Substitutions in a nanobody directed at a PqqD family protein

The target is a PqqD family protein from the TACK group of archaea, and the sequence used may be one domain of it. The binding site spans several strands, their acidic connecting loops and an adjoining helical surface.

Target sequence: MESGEVPGPRWNEVYRKKGVEVGVDKGDFIIAVDEERAYALAPAVYYVWSMCDGETSIGKIVENIAQNIEEEIDINTLYNAVVDIIDKLVEVSLLEKVS

Starting nanobody (VHH, 126 residues): EVQLVESGGGLVQPGGSLRLSCAASGRTSNIDILAWYRQAPGKGRELVAGISREGSTNYADSVKGRFTISRDNAKNTLYLQMNSLRPEDTAVYYCVAFVRRYPFDEFDIKLQTKYWGQGTLVTVSS

This is the structural model for those sequences.
């Protein structure tokens, strides 16, 4: 496997989404966590959540987002933003770490 | 606080139809999504369909093409038209409201509180 410099130590971490999609309201995506709680996710947060399938690494998520942006973006900035989103989603029980 | 009362459940033969209703009352202005959940014997509660205030709908794969969710915002009433019913649709059906907790939202992840009705039983059997 080819090894190279990556933006940070969590590049190869993998997360799996939890919760059930309920619908969309006012541009926000509503995901039910359990019988008492749900969260409305802004589109960027939803995109990251939806890609966390238990097999897709943070790095692959970052690369996918970078490919869909028409302008140049600092990969390190994007990596840190994705890590931030993932940590918030874990905090509210919408993601769990696989590896 | 939001109160939800379901009606319209009953016994129906396979291939038949039923229409469920749910009346919402109380502080209904902050309801973002109204939804139907169901719980079959020995199973957990699962989302059947949801509808936003603007009319956007979402359906579980198992009911697409057979069930239609709708809402009347003026009457605060939620409906579920169930066609081509199957024995596996047998369940207690719950009306659920997703209510925002923050009128103004400055965060990318916003807490919603779920309010549940008491449920109405639908039995699909010959």
């Amino acid at each position: 496997m080819e090894s190279g410099e990556v933006p940070g130590p969590r590049w190869n971490e993998v997360y799996r989404k939890k919760g059930v999609e309920v619908g969309v309201d006012k541009g926000d995506f509503i995901i039910a966590v359990d019988e008492e709680r749900a969260y409305a996710l802004a589109p960027a947060v939803y995109y990251v959540w939806s890609m966390c399938d238990g097999e897709t690494s943070i790095g692959k998520i970052v690369e996918n987002i970078a490919q869909n942006i028409e302008e140049e973006i600092d990969i390190n900035t994007l990596y840190n933003a994705v890590v931030d989103i993932i940590d918030k989603l874990v905090e509210v029980s919408l993601l769990e770490k696989v590896s | 606080e939001v109160q939800l009362v379901e009606s319209g459940g009953g016994l129906v033969q396979p291939g038949g139809s039923l229409r469920l209703s749910c009346a919402a009352s109380g502080r209904t202005s902050n309801i973002d999504i109204l939804a139907w959940y169901r719980q079959a014997p020995g199973k957990g509660r699962e989302l059947v369909a949801g509808i936003s205030r603007e009319g956007s709908t979402n359906y579980a794969d198992s009911v697409k093409g057979r069930f239609t969710i709708s809402r009347d915002n003026a009457k605060n009433t939620l409906y579920l038209q169930m066609n081509s019913l199957r024995p596996e649709d047998t369940a207690v059906y719950y009306c659920v409201a997703f209510v925002r907790r923050y009128p103004f939202d400055e965060f990318d992840i916003k807490l919603q509180t779920k309010y549940w009705g008491q449920g109405t039983l639908v039995t699909v059997s010959s």

All structures and binding effects described here are computed rather than measured. Numbering is sequential along each chain and follows no antibody scheme. Each mutant is made from the incumbent, the best nanobody so far, and a substitution is carried forward only where stated.

Versus the starting design, Leu111Phe is predicted to bind worse. Leu111, in CDR3, lies against target Arg37 and Tyr39, whereas the phenylalanine mutant cannot be placed reliably on the target. A rigid ring may fit between these long side chains less well than leucine does.

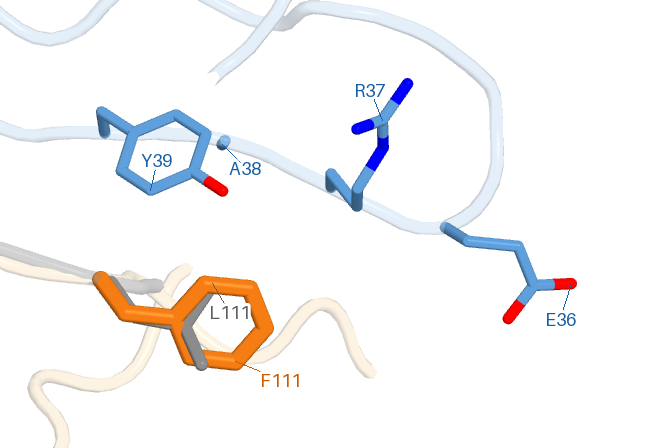
Leu111Phe near target Arg37 and Tyr39, with the old side chain in gray, the new one in orange and target residues in blue. Dashes in these pictures mark polar contacts in a single prediction; a bond that most other predictions lack is treated as absent in the text.

The Lys110Gln mutant is modelled to bind about as tightly as the incumbent. This CDR3 position gives up a salt bridge to target Asp28 but retains its backbone hydrogen bond with target Ala40, while binder Gln112 loses contact with that alanine. The positive charge appears dispensable.

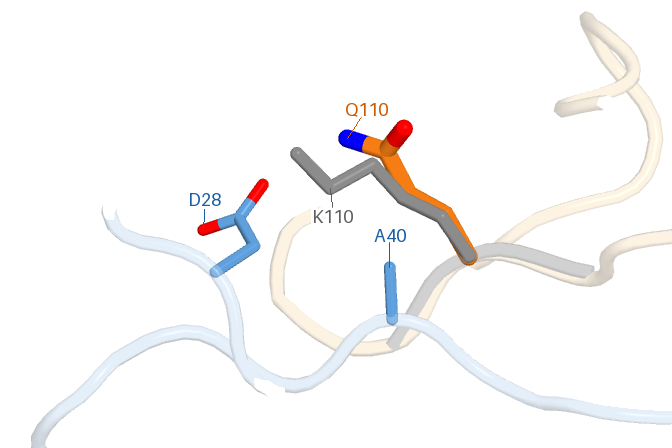
Lys110Gln with target Asp28 and Ala40.

Under Ile33Leu, predicted affinity holds steady. In CDR1, either isomer rests against target Val22, Gly23 and Ile30, suggesting that this nonpolar patch accepts an aliphatic side chain with either branching pattern.

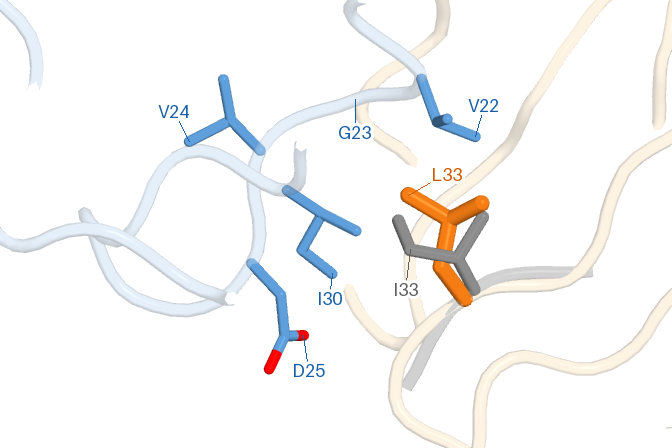
Ile33Leu with target Val22, Gly23 and Ile30.

Compared with the incumbent, Lys110Leu is computed to bind worse. Leucine cannot form the lysine's salt bridge to target Asp28, and no dependable bound structure emerges. Since glutamine also removes the charge and is tolerated, the likelier difficulty is a branched, nonpolar group next to the target's carboxylate.

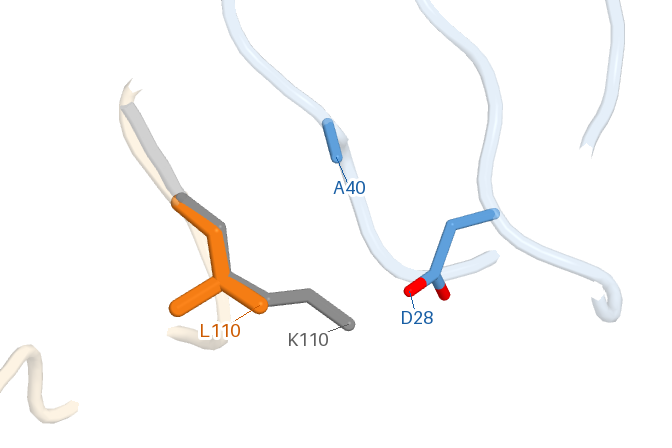
Lys110Leu with target Asp28 and Ala40.

Ile109Pro yields a binder expected to be looser than the incumbent. Ile109 of CDR3 sits between strand and helices, among target Tyr39, Leu41, Val45, Lys88 and Leu89. The mutant's placement is uncertain, but proline would plausibly fill less of this pocket and constrain a backbone that is hydrogen-bonded to the target on either side.

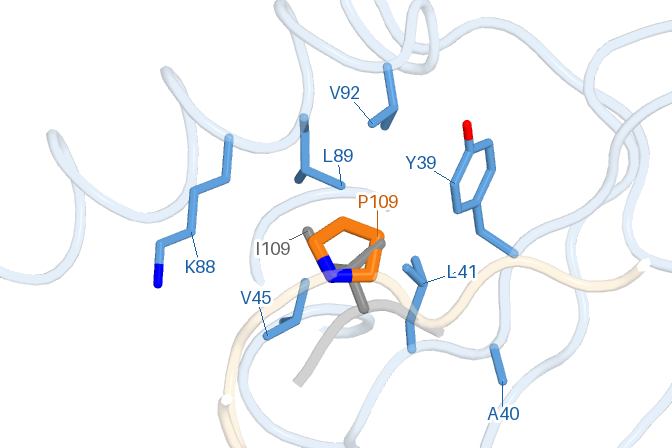
Ile109Pro with target Tyr39, Leu41, Val45, Lys88 and Leu89.

With Asp32Glu, modelled affinity goes down. Asp32 of CDR1 touches target Asp25 despite their like charges, and the glutamate mutant gives no trustworthy complex. The longer side chain may add crowding without relieving the repulsion.

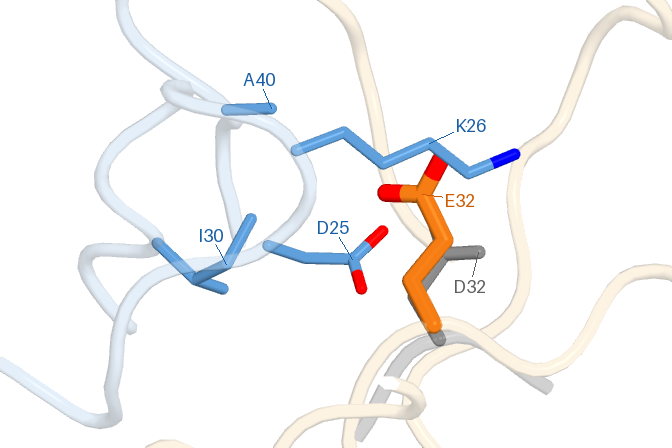
Asp32Glu with target Asp25, Lys26 and Ile30.

Against the incumbent, Phe98Met is predicted to bind worse. Phe98 of CDR3 covers target Val22 and Ala38, small nonpolar residues on the strands. The methionine's contacts cannot be assigned, although a slim, flexible chain probably covers this surface less effectively than a broad ring.

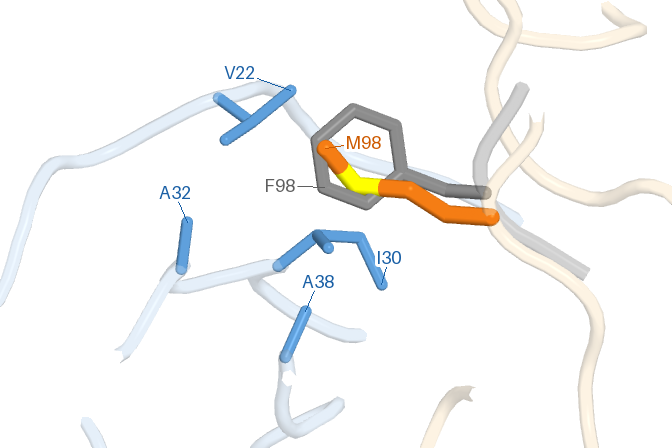
Phe98Met with target Val22, Ile30, Ala32 and Ala38.

The Asp32Lys mutant is computed to be a looser binder than the incumbent. Reversing the charge could in principle turn repulsion from target Asp25 into attraction, yet no reliable binding arrangement is obtained. Because glutamate and lysine both fare worse, shortness may matter more here than charge.

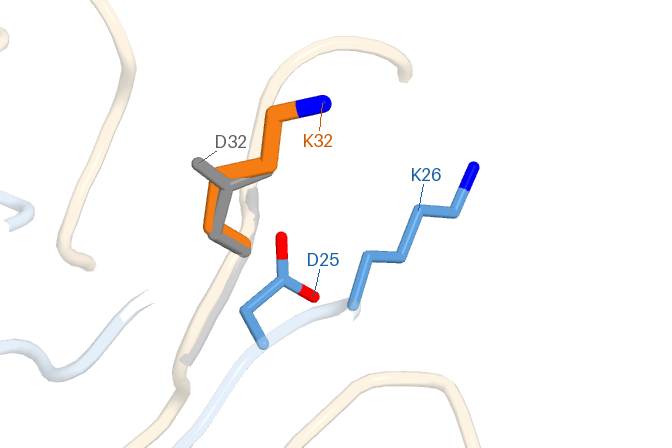
Asp32Lys with target Asp25 and Lys26.

Under Asp108Tyr, expected affinity is essentially unchanged. Like the aspartate, tyrosine at this CDR3 position touches target Val45 and shares a backbone hydrogen bond with target Ala42, although it loses the packing against that alanine. The main chain seems to supply the important interaction.

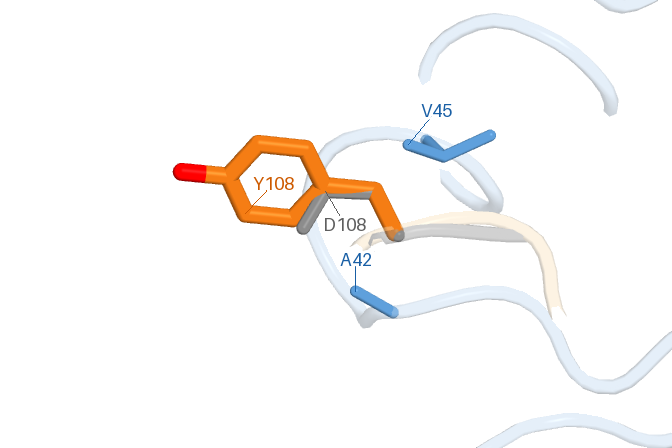
Asp108Tyr with target Ala42 and Val45.

Relative to the incumbent, Ile109Trp is modelled to bind worse. Isoleucine occupies the pocket lined by target Leu41, Val45 and Leu89, while the tryptophan mutant has no well-defined bound position. The indole may be too bulky, so that hydrophobicity alone does not suffice.

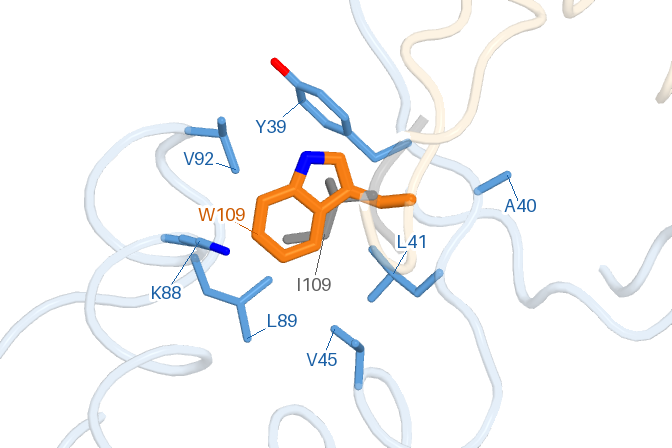
Ile109Trp with target Tyr39, Leu41, Val45, Leu89 and Val92.

Lys114His gives a predicted binder that is looser than the incumbent. Lys114 of CDR3 runs along target Glu35, Glu36 and Arg37, hydrogen-bonds to the backbone of target Asp34 and pairs its own backbone with that of Glu36. The mutant complex is unresolved, but a rigid, polar ring may follow this loop less well than lysine's aliphatic stem.

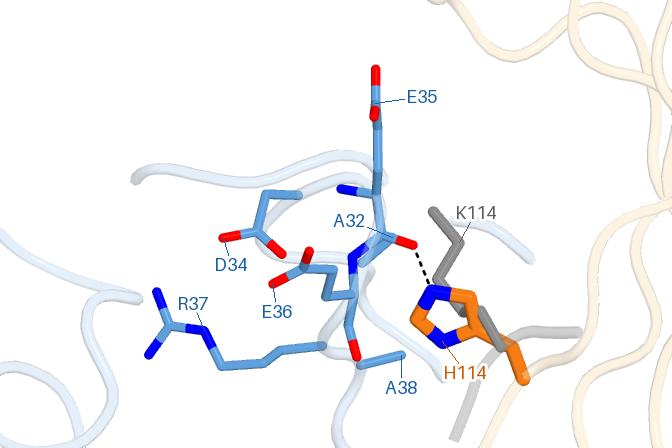
Lys114His with target Asp34, Glu35, Glu36 and Arg37.

Under Asp108Gly, computed affinity goes up, and this mutant becomes the incumbent. Glycine gives up the packing against target Ala42 and Val45 but keeps the backbone hydrogen bond with Ala42, and neighbouring binder Phe107 now meets target Asp84 and Lys88. Tyrosine removes the same charge without benefit, so glycine's small size or backbone freedom probably lets CDR3 settle against the helix.

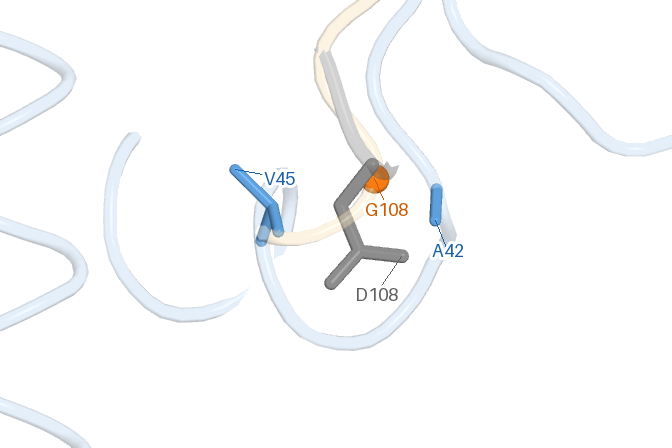
Asp108Gly with target Ala42 and Val45.

Versus this incumbent, Ser52Ile is predicted to bind far worse. Ser52 of CDR2 sits against target Asp25, and the isoleucine mutant cannot be positioned with confidence. A larger, branched hydrocarbon would likely crowd the aspartate and shield its charge from water.

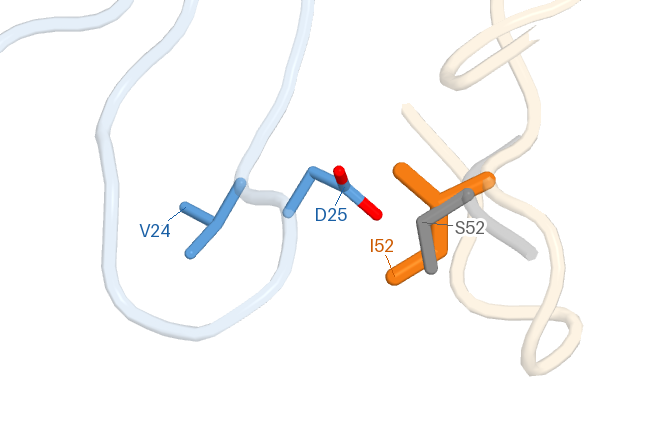
Ser52Ile with target Val24 and Asp25.

The Lys114Leu mutant is modelled as a far tighter binder than the incumbent and is carried forward, retaining Gly108. The hydrogen bond to target Asp34 disappears, but leucine keeps the backbone pairing with target Glu36 and extends its packing from target Glu35 and Glu36 to Arg37 and Ala38. Elsewhere, binder framework residue Leu47 reaches target Val22, and binder Gln112 loses contact with target Ala40. Despite the loop's acidity, a close aliphatic fit appears to be worth more than a positive charge.

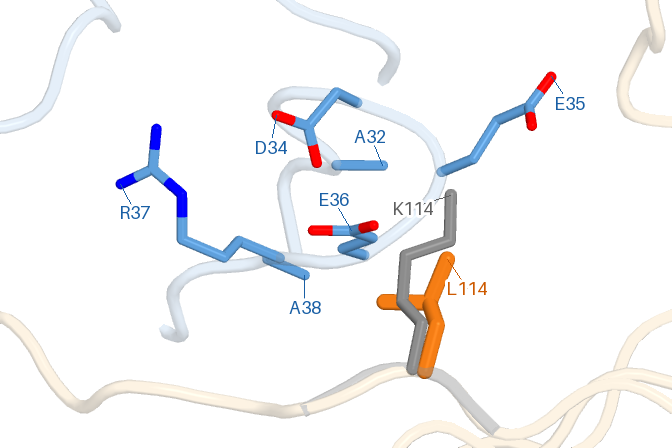
Lys114Leu with target Asp34, Glu35, Glu36, Arg37 and Ala38.

With Ile109Trp, now made alongside Gly108 and Leu114, predicted affinity falls. Tryptophan keeps contact with target Leu41, Val45, Lys88 and Leu89 and reaches target Val92, but loses target Tyr39. Its poorer showing in both backgrounds suggests that the pocket is better shaped for isoleucine.

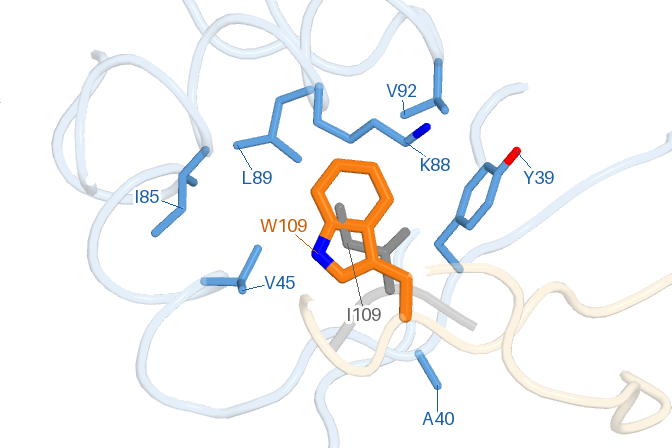
Ile109Trp with target Tyr39, Val45, Lys88, Leu89 and Val92.

Compared with the incumbent, Gly50Thr is expected to bind about equally well. Gly50 of CDR2 only grazes target Val22, whereas threonine presses against it and hydrogen-bonds to its backbone. However, binder Asn58 loses those same interactions, binder Phe98 loses target Ala32, and binder Arg53 comes near the like-charged target Lys26. The gains and losses seem to cancel.

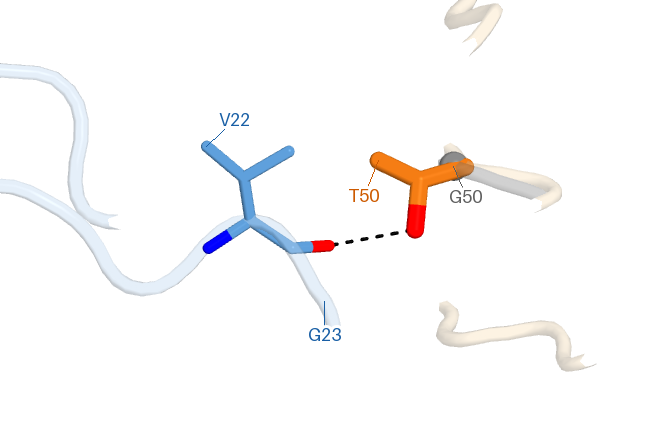
Gly50Thr with target Val22 and Gly23.

Lys110Gln, made in the Gly108 and Leu114 background, gives a binder computed to be tighter than the incumbent, and it is kept. Again the salt bridge to target Asp28 goes while the backbone bond with target Ala40 stays. This time binder Phe104 settles against both residues, and binder Asp105 forms a salt bridge with target Lys88. Binder Arg100 is also no longer close to the like-charged target Lys26, although binder Phe107 loses target Ile85. As the same substitution is neutral in the starting design, its benefit probably depends on a CDR3 rearrangement that the intervening changes permit.

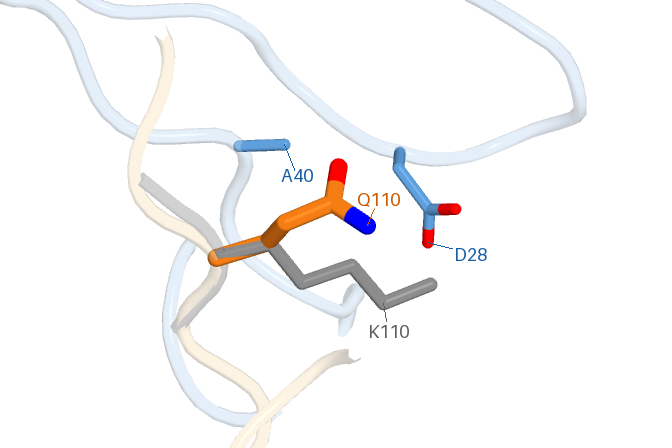
Lys110Gln beside target Asp28 and Ala40.

Under Gln110Phe, modelled affinity drops sharply. Phenylalanine preserves the backbone bond with target Ala40 and adds packing against it, and binder Gln112 gains contact with target Tyr39, but binder Phe104 loses both target Asp28 and Ala40. The new ring may compete with Phe104 for space and, like leucine before it, be a poor neighbour for the carboxylate.

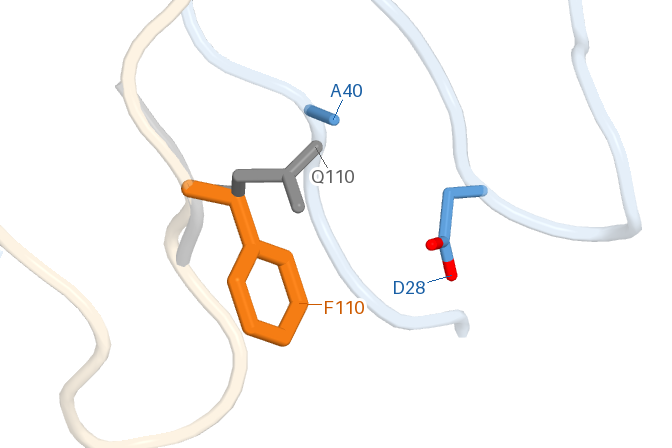
Gln110Phe with target Asp28 and Ala40.

The best design overall is Asp108Gly/Lys110Gln/Lys114Leu. It is predicted to bind far better than the starting nanobody, and its interface is modelled with confidence.

Final sequence: EVQLVESGGGLVQPGGSLRLSCAASGRTSNIDILAWYRQAPGKGRELVAGISREGSTNYADSVKGRFTISRDNAKNTLYLQMNSLRPEDTAVYYCVAFVRRYPFDEFGIQLQTLYWGQGTLVTVSS

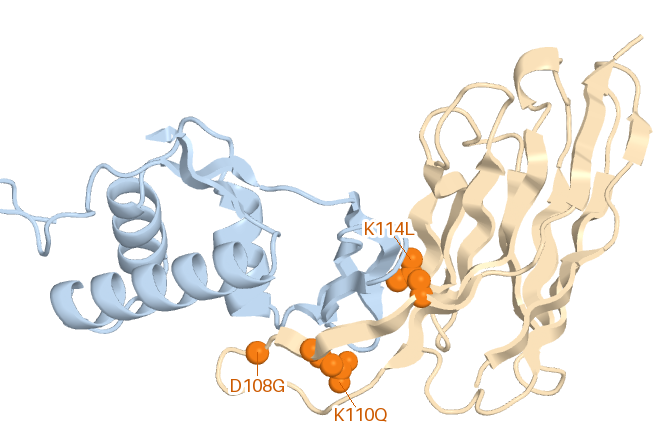
The final complex, with the target in pale blue, the binder in pale orange and the side chains that differ from the start as orange spheres.

The predictions favor a binder whose CDR3 runs alongside the target's backbone, with binder positions 108, 110, 112 and 114 hydrogen-bonded to target Ala42, Ala40, Ala38 and Glu36, respectively. Along this stretch they favor glycine at 108, isoleucine in the pocket at 109, leucine at 111 and 114 and, in that setting, glutamine at 110, where binder Phe104 can lie nearby. Elsewhere in the binder they favor aromatic Phe98 over the nonpolar strands, isoleucine or leucine at 33, and short polar residues at 32 and 52 beside target Asp25.

They disfavor proline or tryptophan at binder position 109, leucine or phenylalanine at 110, phenylalanine at 111, histidine at 114, methionine at 98 and larger side chains at 32 or 52. Although much of the site is acidic, fit and backbone pairing appear to count for more than placing lysines opposite its carboxylates.